# Reading a nanobody interface on a Thoeris anti-defense 2-like protein

The target is a Thoeris anti-defense 2-like domain-containing protein from Ligilactobacillus murinus, or possibly one domain of it.

Target sequence: MNIQQATRGASLNIQLGMRRKFWRKDKLVLKPTNTQNCTEMYREGKILSSRWNPNAEDLTANDWEVCAINAEENV

Starting binder, a nanobody of 124 residues: QVQLVESGGGLVQAGDSLRVSCAGSGFDFDNSILGWFRQAPGKEREFVASILDDDTPNYADSVRGRFTISRDNAESMMYLQMNSLKPEDTAVYYCAAFDFDGEDGDSPGTYDYWGQGTQVTVSS

Predicted starting complex, target first:
């Protein structure tokens, strides 16, 4: 996905976020918001920072994916 | 033509189990986020569960531990296994899909396609 579609998907519920495919190994997840925190950055479900700033490669990337901010236990 | 068709609703007693199904067609089912929503009379539609393309589930707090969402991409089917049903679970259950290749969404946080719903009634 591009960043626009990933942002739409990450906003479907509060448990979802988005990442670049190669961020999987670092367990980094973004949560786009309409709050003062803008886009929040999480690692392993814990907030690392607010107001994440993309570079040009992030804005034009096509390897964005929707993912969970926290791993849930399946029932 | 995109279609989502729910089935498997019915009348059950508290403590019973029920499985509802959603058949999807007319879009790339494998490249989607799928969801279950429900609406009780006089209430707003509420999130129940969602499932990513990699089978990662997410649940509302009110159903976590009792409900299990799953998908079968080969058959273009989504399921909701509902265990330990309560009268509060009485609602029309809707399936929804977010298409990764969708062209019509400018708004964050909206599903692209919706089914017509199936009624689940849990008597005490």
């Amino acid at each position: 996905m591009n960043i626009q579609q990933a942002t739409r998907g990450a906003s479907l519920n509060i448990q979802l976020g988005m990442r670049r495919k190669f961020w999987r190994k670092d367990k980094l997840v973004l949560k786009p918001t309409n709050t003062q925190n803008c886009t929040e950055m999480y690692r392993e479900g814990k907030i690392l920072s607010s107001r994440w700033n993309p570079n040009a490669e992030d804005l034009t990337a096509n390897d964005w994916e929707v993912c969970a901010i926290n791993a849930e236990e399946n029932v | 033509q995109v279609q989502l068709v729910e089935s498997g609703g019915g009348l059950v007693q508290a403590g019973d189990s029920l499985r509802v199904s959603c058949a999807g067609s007319g879009f790339d089912f494998d490249n989607s986020i799928l969801g279950w929503f429900r609406q009780a009379p006089g209430k707003e539609r509420e999130f129940v569960a969602s499932i990513l393309d990699d089978d990662t589930p997410n649940y509302a707090d009110s159903v976590r531990g009792r409900f299990t969402i799953s998908r079968d991409n080969a058959e273009s089917m989504m399921y909701l296994q509902m265990n330990s049903l309560k009268p509060e679970d009485t609602a029309v259950y809707y399936c929804a899909a977010f298409d990764f290749d969708g062209e019509d969404g400018d708004s964050p946080g909206t599903y692209d396609y919706w089914g017509q719903g199936t009624q689940v009634t849990v008597s005490s």

Numbering is sequential along each chain and follows no antibody scheme. The site on the target combines helical residues (Q4, Q5, R8, G9, S11, L12), strand residues (L16, V66, C67, A68) and loop residues (M1, N13, Q15, E72 to V75).

Every structure and binding outcome here is a computed prediction, not a measurement. Each round makes a substitution in the running best, which at first is the starting binder.

## Round 1: G102D

The binder's G102, in CDR3, only grazes target Q5. True or false: with G102D, predicted binding falls below that of the running best?

Result: True, it is predicted to bind less well. D102 makes a backbone hydrogen bond to target Q5, so the contacts do not explain the decline. Perhaps the loop benefits from glycine's flexibility. G102 stays.

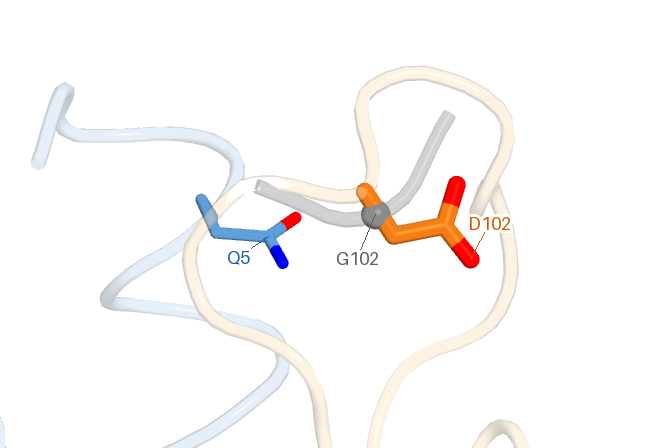
G102D beside target Q5, with the old side chain in gray, the new one in orange and the target in blue. In every panel, a dashed line is a polar contact in that particular model; the discussion ignores those that don't recur across predictions.

## Round 2: D112K

In CDR3, D112 forms a salt bridge with target R8. Does the D112K variant lose or gain affinity?

Result: It loses predicted affinity. K112 finds no stable partner, and binder F98 and D99 let go of target Q5, although binder F100 reaches target V66. Reversing the charge probably turns attraction to the arginine into repulsion. D112 is kept.

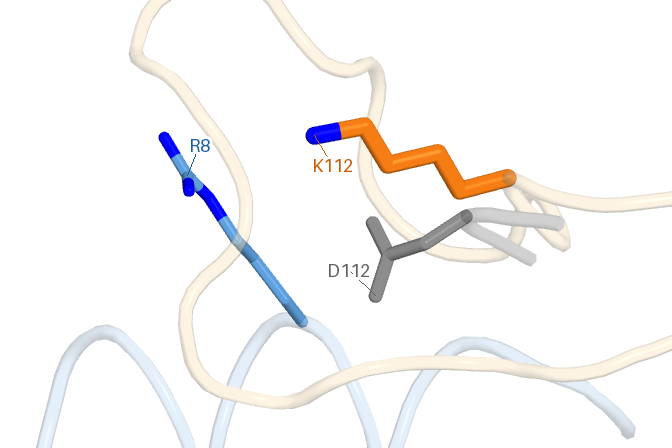
D112K with target R8.

## Round 3: Y111F

Next door in CDR3, Y111 rests against target L12. Is binding worse or better with Y111F?

Result: Neither; predicted binding is about the same. F111 still meets target L12, which suggests that the ring matters more than the hydroxyl. Elsewhere, binder Y59 loses its backbone hydrogen bond to target E72. The running best keeps Y111.

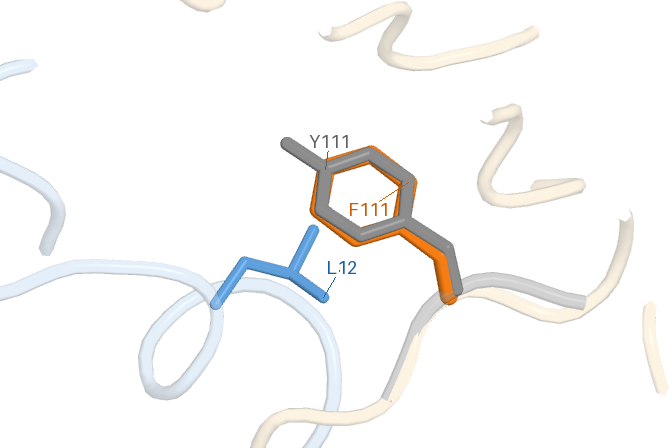
Y111F with target L12.

## Round 4: F98R

F98, in CDR3, lies against the target helix at Q5, R8, G9 and L12. Is the F98R variant worth pursuing for binding?

Result: No, it is predicted to bind far worse. No reliable bound arrangement emerges, so its contacts are unknown. Target G9 plausibly leaves room for a flat ring, whereas arginine would bring positive charge close to target R8. F98 stays.

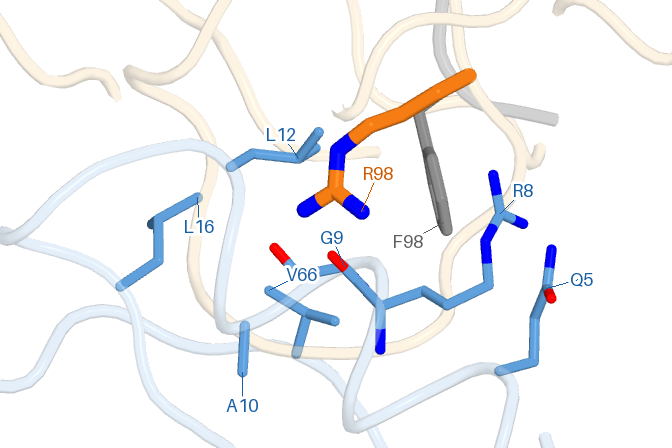
F98R laid onto the earlier design's pose, with target residues including Q5, R8, G9 and L12.

## Round 5: N58K

In CDR2, N58 leans on target Q15. True or false: with N58K, the binder no longer binds as well as the running best?

Result: True, predicted binding is far weaker. The variant cannot be placed on the target with confidence. Lysine may be too long, or too costly to shield from water, at this spot. The substitution is dropped.

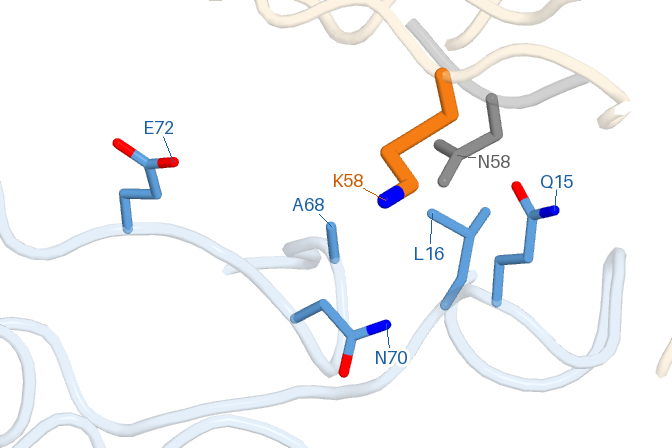
N58K with target Q15, L16, A68, N70 and E72.

## Round 6: G105H

G105, in CDR3, brushes target Q4 and R8. Can you tell whether G105H loses or gains affinity?

Result: It loses a great deal of predicted affinity, and the modelled complex is too uncertain to read. Histidine may crowd the target helix or disfavor a turn that glycine allows. G105 remains.

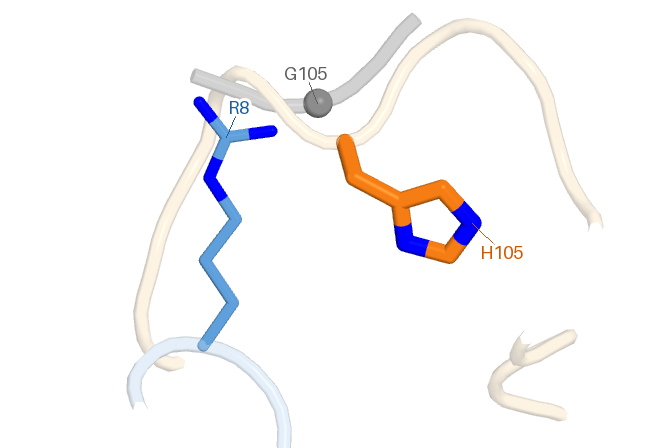
G105H with target R8.

## Round 7: Y59D

Y59, in CDR2, makes backbone hydrogen bonds to target Q15 and E72. Is binding worse or better with Y59D?

Result: Far worse in the prediction, with no trustworthy pose to inspect. Aspartate removes the ring and puts a negative charge near target E72, and either could be responsible. The running best is unchanged.

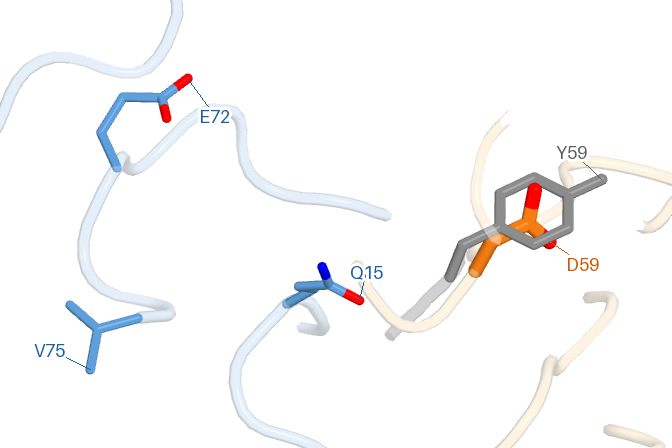
Y59D with target Q15, E72 and V75.

## Round 8: Y59F

The same binder tyrosine, with its backbone bonds to target Q15 and E72, now becomes phenylalanine. Is Y59F worth pursuing for binding?

Result: Yes, it is predicted to bind better, and Y59F is carried forward. F59 keeps those bonds, while binder P57 shifts from target N74 to E73. Taken with Y59D, this suggests that the position suits an uncharged ring, though the contacts do not show why removing the hydroxyl helps.

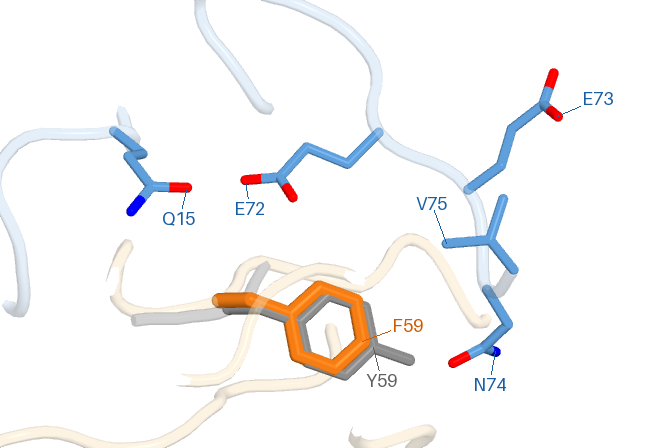
Y59F with target Q15 and E72 to V75.

## Round 9: N58T

In the running best, binder N58 touches target Q15 and hydrogen bonds to target E72. True or false: N58T weakens binding?

Result: False; predicted binding improves, and N58T joins the running best. T58 hydrogen bonds to target N13 and sits against target Q15 and L16. Binder R64 gains a hydrogen bond to target Q15 and binder P57 regains target N74, while binder F59 loses its backbone bond to target E72. Threonine probably fits because it offers both a hydroxyl and a methyl to this partly polar patch, without lysine's length or charge.

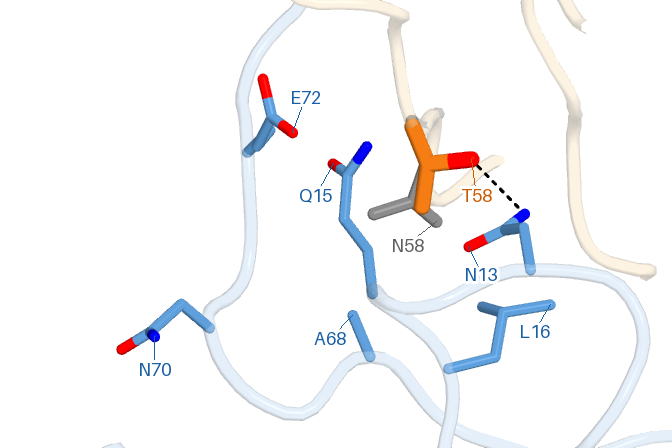
N58T with target residues including N13, Q15, L16 and E72.

## Round 10: P108L

P108, in CDR3, makes only glancing contact with target R8, S11 and N34. Does P108L lose or gain affinity relative to the running best?

Result: Neither; predicted affinity is about level. L108 settles against target T7, R8 and S11, but binder G109 loses its backbone-to-backbone hydrogen bond with target R8. The gain and the loss may cancel. P108 stays.

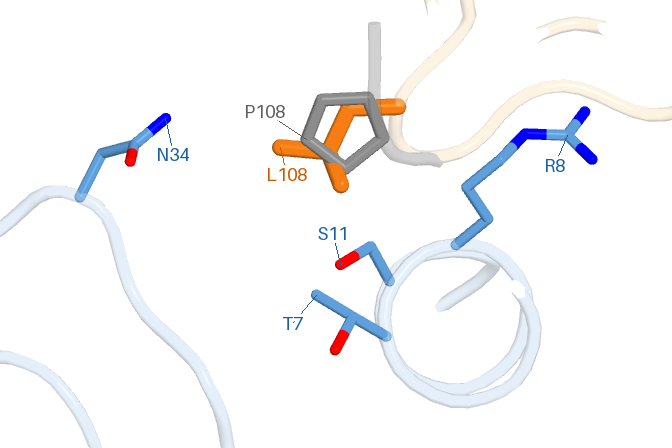
P108L with target T7, R8, S11 and N34.

## Round 11: D99L

D99, in CDR3, makes a backbone hydrogen bond to target Q5. Is binding worse or better with D99L?

Result: Better, by prediction, and D99L is carried forward. L99 makes the same backbone bond and nothing new, so the contacts leave the gain unexplained. Leucine might favor the loop's bound shape or remove an unhelpful charge.

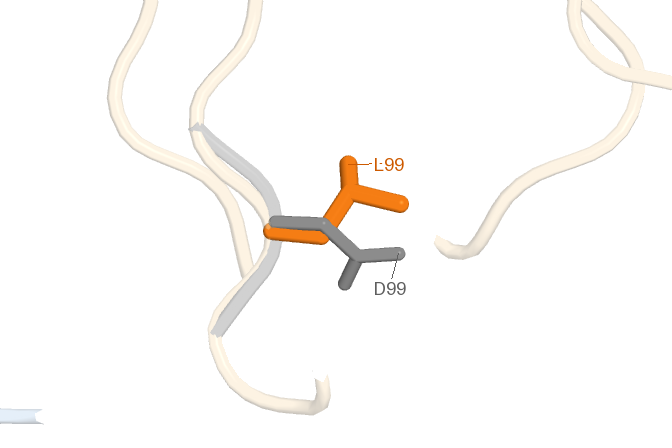
D99L, with no target residue close enough to be drawn.

## Round 12: P108L

With L99 now in the binder, P108 lightly touches target R8 and S11. Is P108L worth pursuing in this setting?

Result: Not for binding, which is predicted to be about unchanged. L108 again meets target T7, R8 and S11. Binder S107 gains a backbone hydrogen bond to target R8, while binder G109 and T110 lose theirs. The loop seems to trade one grip for another, and P108 is retained.

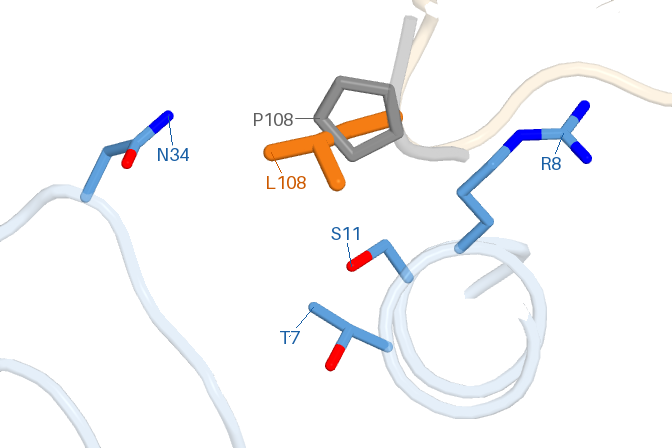
P108L in the L99 binder, with target T7, R8, S11 and N34.

## Round 13: T58N

Binder T58 hydrogen bonds to target N13 and contacts target Q15 and L16. True or false: with T58N, which restores the starting residue, the binder falls behind the running best?

Result: True, it is expected to bind less well. N58 touches target Q15 and hydrogen bonds to target Q15 and E72, but gives up N13 and L16. In the binder's framework, R64 loses its bond to target Q15 and T68 parts from target V75. As in round 9, the threonine's partners appear to be the more valuable ones. T58 stays.

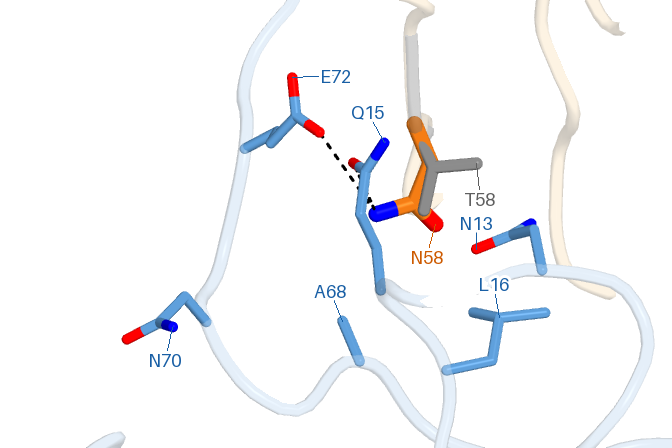
T58N with target residues including N13, Q15, L16 and E72.

## Round 14: F98S

Binder F98 still covers Q5, R8, G9 and L12 on the target helix. Does the F98S variant lose or gain affinity?

Result: Predicted affinity drops sharply, and no dependable pose is found. Since small, neutral serine fares badly just as arginine does, loss of the hydrophobic ring is the likeliest common cause. F98 is kept.

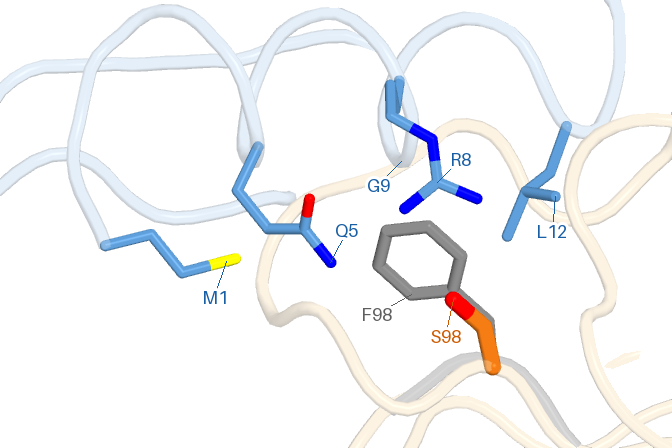
F98S laid onto the earlier design's pose, with target M1, Q5, R8, G9 and L12.

## Round 15: G109Y

G109, in CDR3, shares a backbone-to-backbone hydrogen bond with target R8. Is binding worse or better with G109Y?

Result: Neither; modelled binding is much the same. Y109 trades that bond for contact with target S11 and a hydrogen bond to target N34. Binder G102 gains a backbone bond to target Q5, and binder D104 a salt bridge with target R8. Meanwhile binder T110 loses its backbone bond to that arginine, and binder T68 leaves target V75. These exchanges apparently balance, and G109 remains.

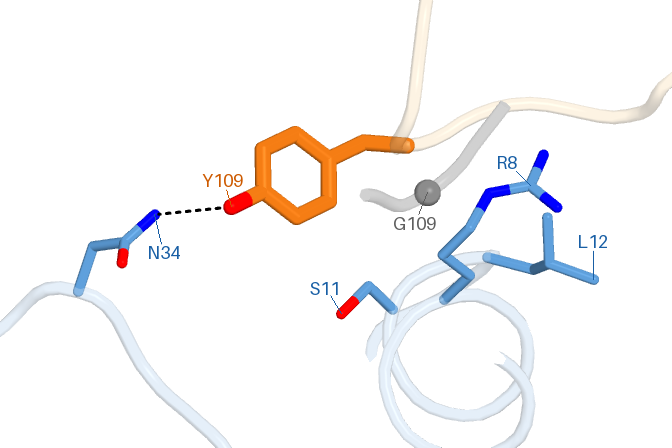
G109Y with target R8, S11, L12 and N34.

## Round 16: T56M

T56, in CDR2, just reaches target A68. Is the T56M variant worth pursuing for binding?

Result: No, it is predicted to bind far worse. M56 presses against target Q15 and A68, but binder T58 loses its hold on target N13 and L16, and binder P57 leaves target E72. New backbone bonds from binder G105 to target Q4 and from binder S107 to target R8 do not compensate. The longer side chain probably displaces its neighbors. T56 stays.

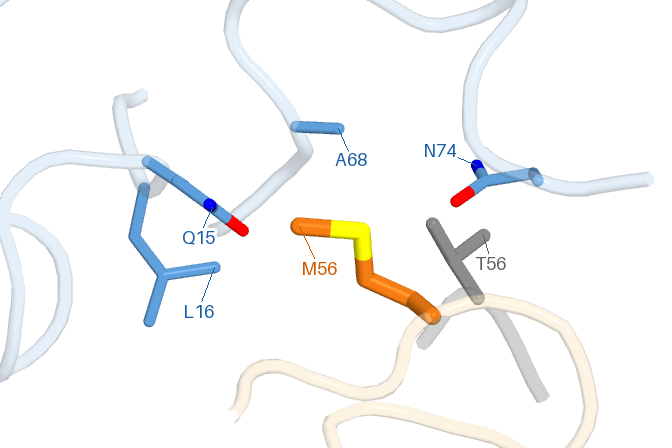
T56M with target Q15, L16, A68 and N74.

## The final design

The overall best is Y59F+N58T+D99L. It is predicted to bind far better than the starting nanobody, and its interface is modelled with confidence.

Final sequence: QVQLVESGGGLVQAGDSLRVSCAGSGFDFDNSILGWFRQAPGKEREFVASILDDDTPTFADSVRGRFTISRDNAESMMYLQMNSLKPEDTAVYYCAAFLFDGEDGDSPGTYDYWGQGTQVTVSS

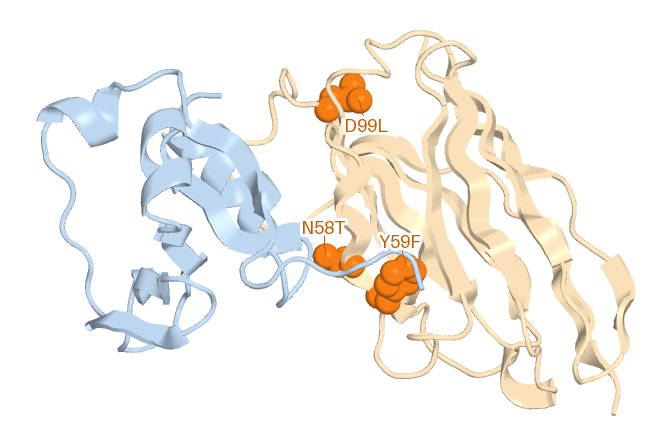
The whole final complex, with the target in pale blue, the binder in pale orange and the side chains of Y59F+N58T+D99L as orange spheres.

## What this target wants from a binder

Along the target helix, the predictions favor aromatic packing next to a complementary charge. That means phenylalanine at binder position 98, either tyrosine or phenylalanine at 111 against target L12, and aspartate at 112 opposite target R8. Binder G109 and T110 add backbone bonds to that arginine, and binder F100 covers target M1. Leucine is favored over aspartate at binder position 99, for reasons the contacts do not reveal.

Over the target's strands and loops, the predictions favor a compact threonine at binder position 58, reaching target N13, Q15 and L16, and a nonpolar ring at 59. The hydrophobic binder residues I33 and L52 meet target V66, binder S50 bonds to target N13, and binder R64 pairs with target E72, although no round tests these positions.

The predictions argue against removing the ring at binder position 98, placing lysine at 58 or 112, or placing aspartate at 59. Light contact is no promise of free space either, as G102D, G105H and T56M all lower predicted binding. Larger side chains at binder positions 108 and 109 are tolerated but bring no predicted gain, so weigh each new contact against the ones it displaces.